Interviewer: How does an antibody grip a site made largely of small residues and exposed backbone, with a few hydrophobic and charged side chains among them? That is the problem posed by this heavy-metal-associated domain-containing protein from Actinomycetes.

The target sequence: MSADYSVSGLTCGSCAGRVSSAIGALDGVNDVQIALVPGGTSTVSVTSSQPISQASVRDAVEKAGYQLTTA

The starting antibody Fv: VH: EVQLEESGPELVRPGTSVKISCKASGYTSTGDILGWVKQRPGHGFEWIGDIVLRNGDTTNNEKFRGKAILTADTSSSTAYMQLSSLTSEDSAVYFCARDSGTAESFDYWGQGTSVTVSS VL: DIVLTQAAFSNPVTLGASASISCRSSKSLLDSNGYTFLYWYLQKPGQSPQLLIYQASNRYSGAPDRFSGSGSGTDFTLRISRVEAEDVGVYYCAQYSDEPPTFGGGTKLEIK

Here is the predicted structure of the unmutated complex.
Amino acid sequence: MSADYSVSGLTCGSCAGRVSSAIGALDGVNDVQIALVPGGTSTVSVTSSQPISQASVRDAVEKAGYQLTTA
Amino acid sequence: EVQLEESGPELVRPGTSVKISCKASGYTSTGDILGWVKQRPGHGFEWIGDIVLRNGDTTNNEKFRGKAILTADTSSSTAYMQLSSLTSEDSAVYFCARDSGTAESFDYWGQGTSVTVSS
Amino acid sequence: DIVLTQAAFSNPVTLGASASISCRSSKSLLDSNGYTFLYWYLQKPGQSPQLLIYQASNRYSGAPDRFSGSGSGTDFTLRISRVEAEDVGVYYCAQYSDEPPTFGGGTKLEIK
């Protein structure tokens, strides 16, 4: 299963790594890829063995100090 | 407009603890991460860790596990670092630096807090 | 941890001449998105660091236009055209590509 998320405010590789690690720690997540746009809106692609709730992803991202963006 | 004001110099004895502060002003309401950096005389800089001012969550350099504890008071936009079990190796200037979520990353630095550990 | 290596002193330069300061990384700083989070700071005597260059080659808006950054992968250079007396200090490279962020040992600018 794959889902894409938008995250604002990633500034560098080390902060992208924090988001990747935080989401990667959720049960069922197999892979996390980040199309980084420093200082803008970055795309986080999550591959999982089971459905992962947007709330769980949001919590992980917010605990790392960033924000999921929604329309 | 962005300013980081650190607490004043500390002269302390070995085996004690010290708590230093970094107050952010000109602060925007989201995304701010405050990093702590150690500079020893004649040595370079070492990254200690950082804290999210909004929620108090930290990322810590494993080298400083048990040495440095980072906290924040969100209402006053102030970050704190407590250094414990002080030795002469902890004598350094400690800087805070702000990442406000821009492409420049850590572009604003405090004036530094000198900590001197002497017997 | 990524180690950044700098010589402790620059080659001495006269005022108005150009200077170059090198930084070498123990591993490539080029990420999978094509970014290189290599930064240059100047610390003048008694002051906190000030940002000069971000992402290897972008000049920070608060930095004089005589500062420029170049390089990729593992080898990076800060160039100062028309060196002025106010440029005296220690120049540090820093990387924010991997956790933890790390710094070079600093290069002191020498003026004849």

Designer: At the start, the light chain covers target Cys12 to Ser14 and Ile34 to Pro38, the heavy chain meets Thr11 and Glu62 to Tyr66, and both reach Arg18. Numbering is sequential along each chain. Every structure and change in binding here is computed rather than measured.

Interviewer: What does heavy F106E do?

Designer: Predicted binding is stronger, and this mutant becomes the parent sequence. Neither side chain at this CDR-H3 position holds a contact with the target. Light Glu99 gains packing against target Arg18, while heavy Asn55 and light Asn33 lose hydrogen bonds and heavy Ala103 loses packing. These contacts do not explain the gain.

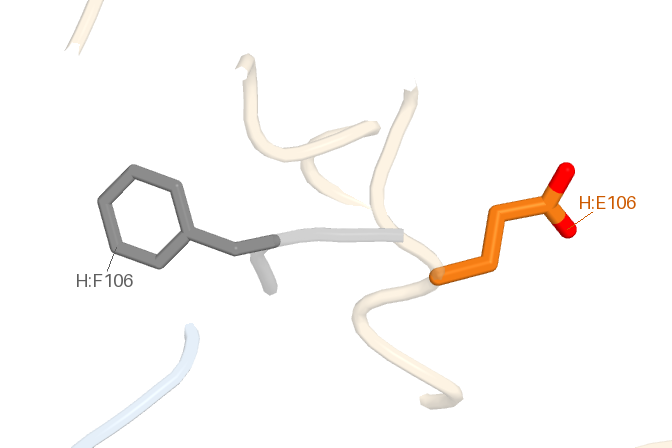
Heavy F106E, overlaid on the new pose, with the old side chain gray and the new orange; target residues, blue in other close-ups, are too distant to appear. Dashes in these pictures mark polar contacts in a single prediction; the text counts only contacts that most of the models share.

Interviewer: And light F37Y/Y96H?

Designer: A predicted loss, so the parent sequence stays. Light Phe37 in CDR-L1 lies against target Thr11, Cys12, Gly13, Leu36 and Pro38; tyrosine keeps all but Thr11. In CDR-L3, light His96 retains the backbone hydrogen bonds to target Gly13 and Ser14. Added polarity may suit this patch poorly, but either swap could be responsible.

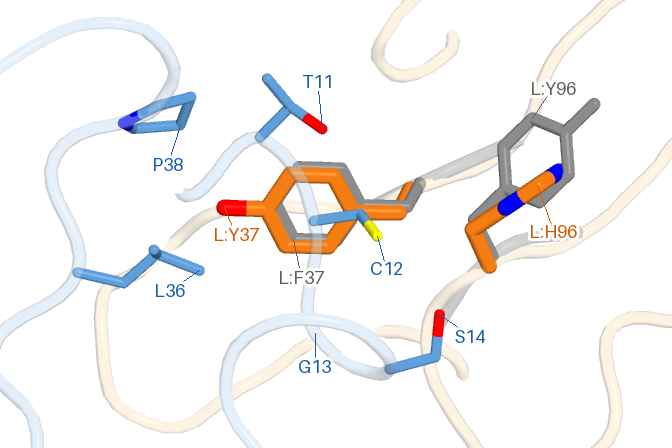
Light F37Y/Y96H beside target Thr11 to Ser14, Leu36 and Pro38.

Interviewer: What about heavy R54Q/D99L with light N33H?

Designer: Predicted binding is far weaker, with no reliable placement of the antibody. In the parent sequence, heavy Arg54 forms a salt bridge with target Glu62, heavy Asp99 hydrogen-bonds to Thr11, and light Asn33 grazes Ile34 to Leu36. Glutamine lacks the charge and leucine cannot accept that hydrogen bond, plausible costs that cannot be separated here.

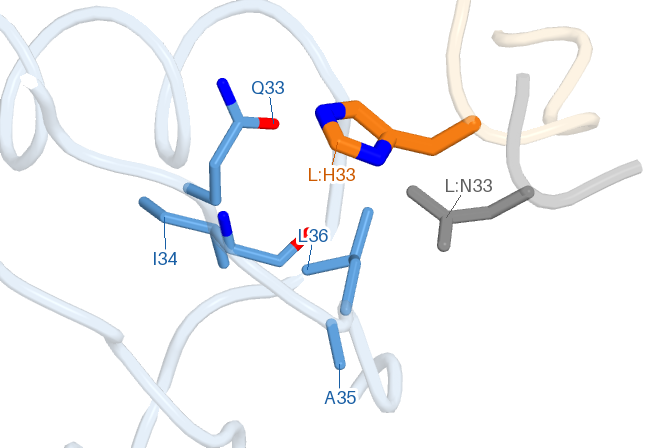
Light N33H, laid onto the earlier pose, near target Ile34, Ala35 and Leu36.

Interviewer: How does heavy D50Y/T59Q with light D31I fare?

Designer: The modelled interface deteriorates sharply, leaving the pose uncertain. Heavy Asp50 and Thr59 in CDR-H2 both meet target Arg18, through a salt bridge and packing respectively, while light Asp31 only brushes Leu36. Replacing the arginine's charge partner with a bulky neutral ring is my main suspect.

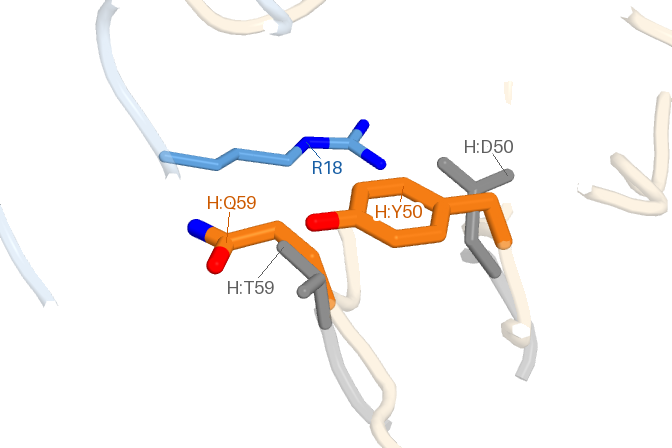
Heavy D50Y/T59Q, laid onto the earlier pose, beside target Arg18.

Interviewer: And light F37I alone?

Designer: A large predicted loss, with no dependable complex. This single swap shows that light Phe37 matters. Its flat ring spans the target's Cys12 and Leu36 loops, and a shorter, branched isoleucine probably cannot cover both, despite being hydrophobic.

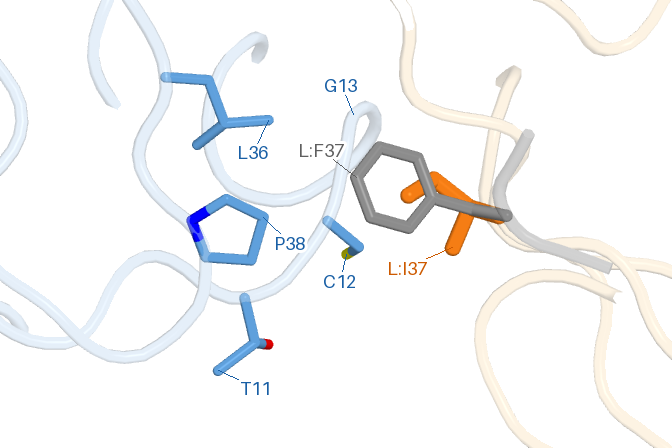
Light F37I on the earlier pose, with target Thr11 to Gly13, Leu36 and Pro38.

Interviewer: What happens with light Y35K/Y96F?

Designer: Predicted binding is greatly reduced, and the new contacts cannot be trusted. Light Tyr35 normally rests on target Pro38, a favorable pairing of rings that flexible lysine would give up. Phenylalanine removes only the hydroxyl of light Tyr96, whose hydrogen bonds to the target use its backbone, so lysine seems the likelier cause.

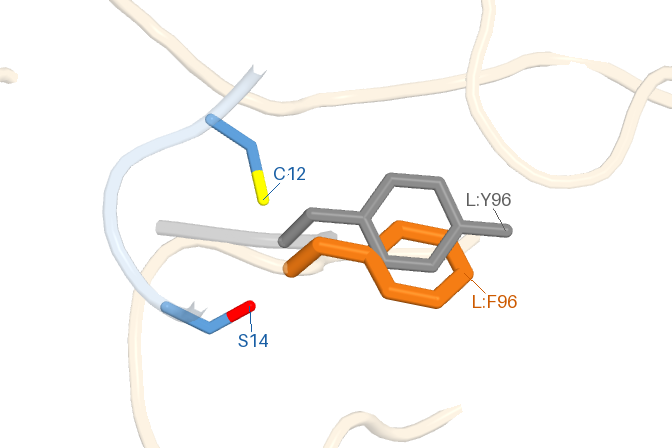
Light Y96F on the earlier pose, near target Cys12 and Ser14.

Interviewer: And heavy R54I/S105T with light F37I?

Designer: Predicted binding is much weaker, without a settled pose. Isoleucine cannot keep heavy Arg54's salt bridge, and heavy Ser105 has only a glancing contact with target Thr11. Light F37I is already damaging alone, so we learn little about the heavy swaps.

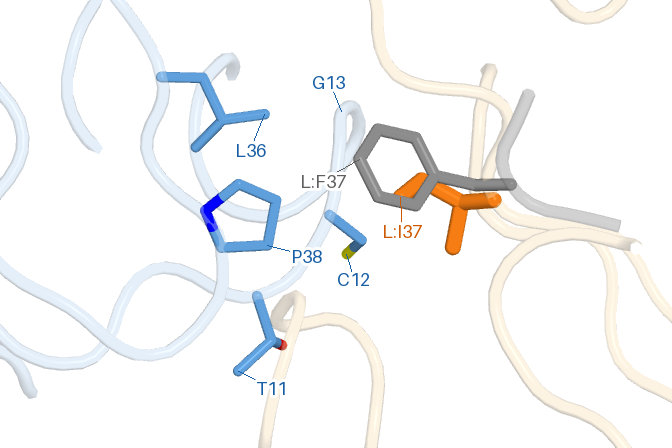
This mutant's light F37I on the earlier pose, with target Cys12, Leu36 and Pro38.

Interviewer: What does light Y35S do by itself?

Designer: It brings a large predicted loss, and no convincing binding geometry emerges. Serine keeps a hydroxyl but lacks the ring and its reach, suggesting that covering target Pro38 is an important job of light Tyr35.

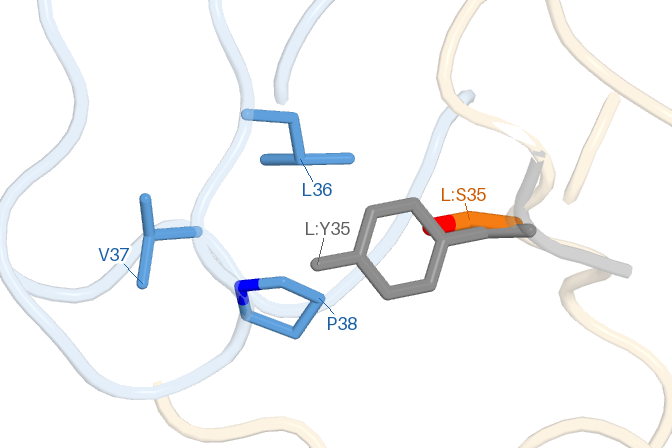
Light Y35S on the earlier pose, beside target Leu36, Val37 and Pro38.

Interviewer: How about heavy T59W with light N33Y?

Designer: The modelled interface improves, and both swaps enter the parent sequence. Heavy Trp59 keeps the contact with target Arg18 and reaches Ala64. Light Tyr33 lies against target Gly13, Ala16, Ile34 and Leu36, where asparagine only skimmed the surface. Light Tyr35 also gains packing on target Leu36 and a hydrogen bond to its backbone, though light Glu99 loses its packing on Arg18. Broad rings probably cover these small residues well, but neither swap earns sole credit.

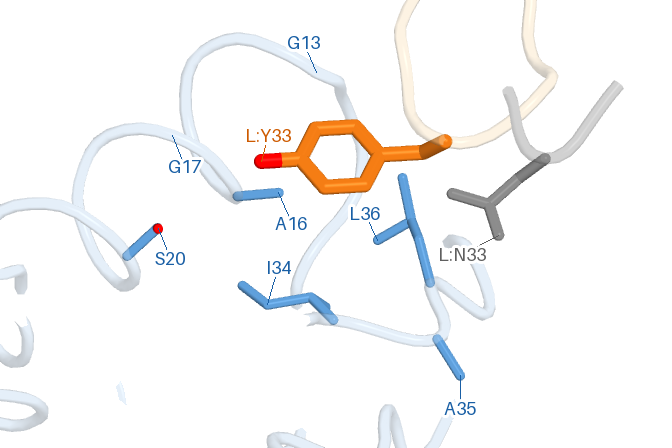
Light N33Y with target Gly13, Ala16, Ile34 and Leu36.

Interviewer: And light Y35N/Y96R?

Designer: Predicted binding is reduced. Light Asn35 still touches target Pro38 but loses both packing and hydrogen bonding with Leu36. Light Tyr33 trades target Gly13, Ala16 and Leu36 for Ala35 and a bond to the Ile34 backbone. Light Arg96 keeps tyrosine's contacts, so the trouble probably lies in CDR-L1.

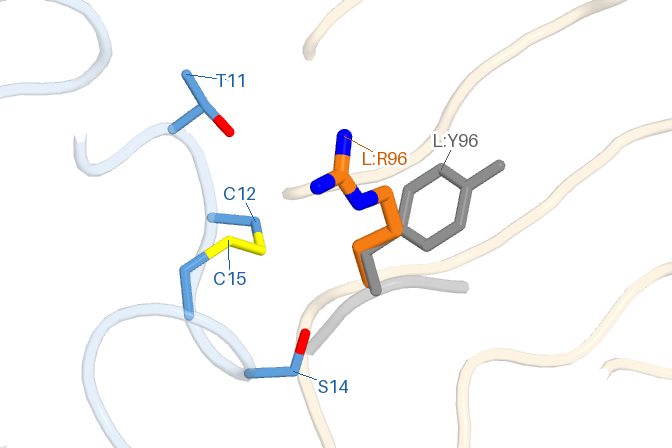
Light Y96R near target Thr11, Cys12, Ser14 and Cys15.

Interviewer: What comes of heavy D50N with light Y33F?

Designer: A steep predicted loss, with the pose unresolved. Asparagine removes the charge that pairs heavy Asp50 with target Arg18. Phenylalanine keeps the ring of light Tyr33, whose contacts are all packing. That again points to the salt bridge, without isolating it.

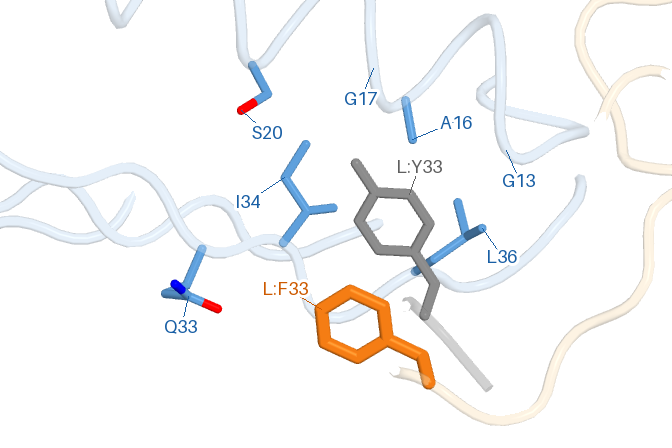
Light Y33F on the earlier pose, with target Gly13, Ala16, Ile34 and Leu36.

Interviewer: And heavy R54L with light F37V?

Designer: Predicted binding is far weaker, and the antibody has no trustworthy placement. Heavy Arg54 now only grazes target Glu62 and Gly65 to Gln67, whereas light Phe37 still spans both loops. Valine probably falls short there, as isoleucine seems to.

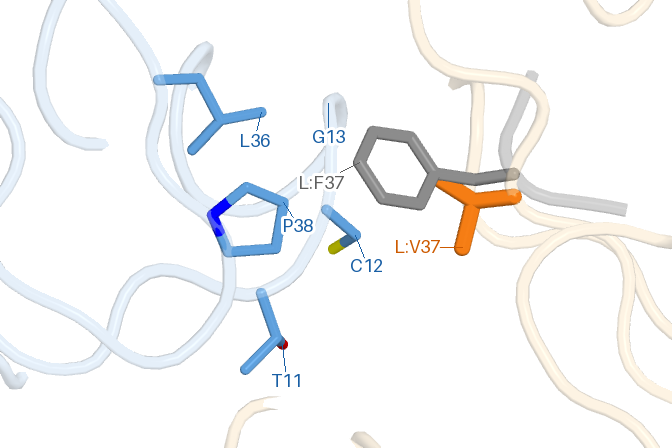
Light F37V with target Thr11 to Gly13, Leu36 and Pro38.

Interviewer: What about heavy G101N with light Y96L/E99D?

Designer: A predicted gain, so all three are carried forward. In CDR-H3, heavy Asn101 packs against target Gly9 and hydrogen-bonds to its backbone, where glycine made scant contact. The shorter light Asp99 keeps the Arg18 salt bridge and adds a hydrogen bond to target Ser14. Light Leu96 preserves tyrosine's Cys12 packing and backbone bonds, while heavy Asp99 loses packing on Thr11. The new hydrogen bonds plausibly explain the gain, though their shares are unknown.

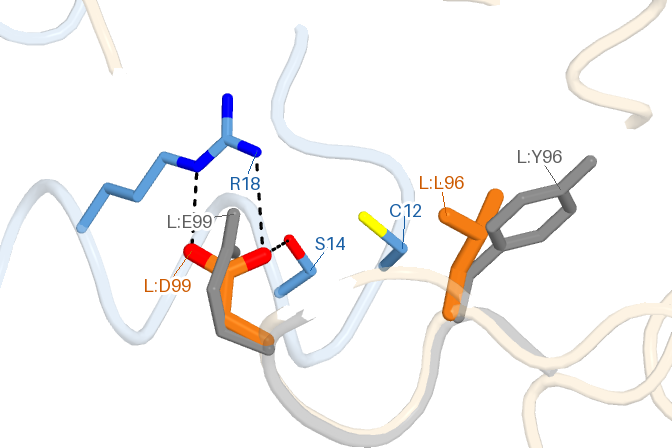
Light Y96L/E99D beside target Cys12, Ser14 and Arg18.

Interviewer: How does heavy V52K fare?

Designer: The modelled interface deteriorates severely, with no credible pose. Heavy Val52 in CDR-H2 sits against target Gly65. Glycine allows a close approach to the backbone, which probably leaves little room for a long, charged lysine.

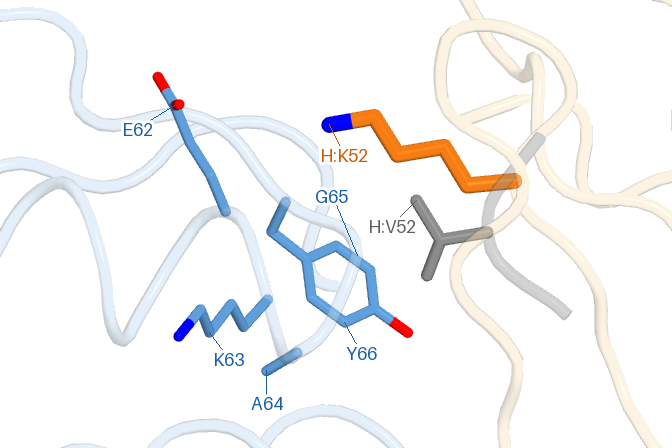
Heavy V52K near target Glu62 to Tyr66.

Interviewer: And heavy D32P/A103P?

Designer: Predicted binding is weaker. Heavy position 32 makes no lasting target contact either way. Heavy Pro103 packs against target Pro38 and Gly39, which alanine hardly reached, but heavy Asn101 loses its bond to Gly9 and heavy Ser105 its packing on Thr11. Proline's rigid backbone may restrict the loops unfavorably.

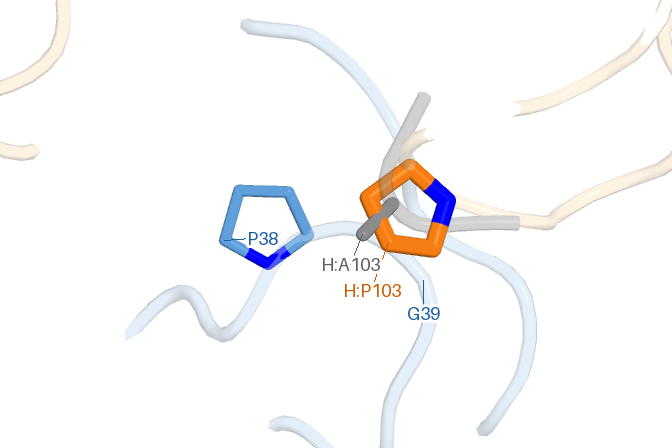
Heavy A103P beside target Pro38 and Gly39.

Interviewer: What does light D31L/Y39L/D98E do?

Designer: Predicted binding is greatly reduced. Light positions 31 and 98 still just brush target Gly13 and Ser14, and light 39 loses its faint contact with Thr11 and Cys12. Elsewhere, light Tyr33 loses target Gly13 and Ala16, and heavy Asn101 its Gly9 bond. The original residues may support the contacting loops, since their direct contacts explain little.

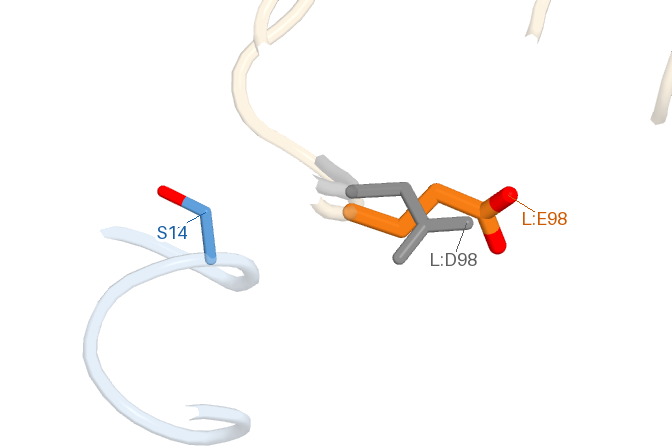
Light D98E beside target Ser14.

Interviewer: Which design is best overall?

Designer: The one carrying heavy T59W/G101N/F106E and light N33Y/Y96L/E99D. Its predicted binding is far stronger than the starting design's, with moderate confidence in the modelled interface.

Its sequence: VH: EVQLEESGPELVRPGTSVKISCKASGYTSTGDILGWVKQRPGHGFEWIGDIVLRNGDTWNNEKFRGKAILTADTSSSTAYMQLSSLTSEDSAVYFCARDSNTAESEDYWGQGTSVTVSS VL: DIVLTQAAFSNPVTLGASASISCRSSKSLLDSYGYTFLYWYLQKPGQSPQLLIYQASNRYSGAPDRFSGSGSGTDFTLRISRVEAEDVGVYYCAQLSDDPPTFGGGTKLEIK

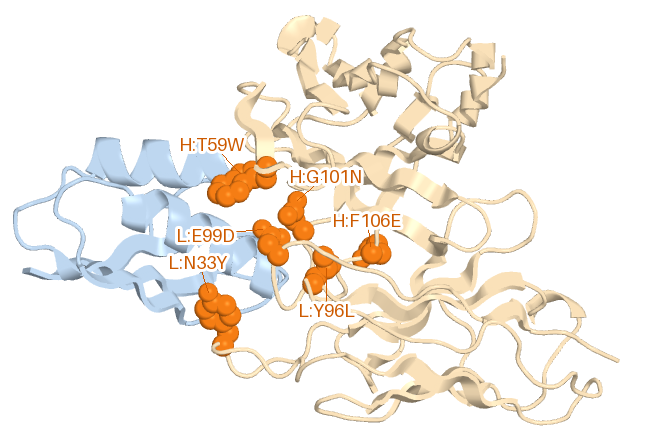
The final complex, with the target pale blue, the binder pale orange and the changed side chains as orange spheres.

Interviewer: So what does this target want from a binder?

Designer: The predictions favor aromatic rings in CDR-L1: light Tyr33, Tyr35 and Phe37 over the target surface around Gly13, Leu36 and Pro38, with single swaps supporting the latter two. They favor acids at heavy 50 and light 99 around target Arg18, with heavy Trp59 alongside, and compact heavy Val52 against Gly65. Heavy Asp99 and Asn101 supply hydrogen bonds to target Thr11 and Gly9. Light 96 bonds through its backbone and need not be aromatic.

They argue against shrinking those rings or putting lysine at heavy 52. Less certainly, because the swaps come in groups, they disfavor neutralizing heavy Asp50, placing prolines at heavy 32 and 103, and treating light Asp31, Tyr39 and Asp98 as free to change.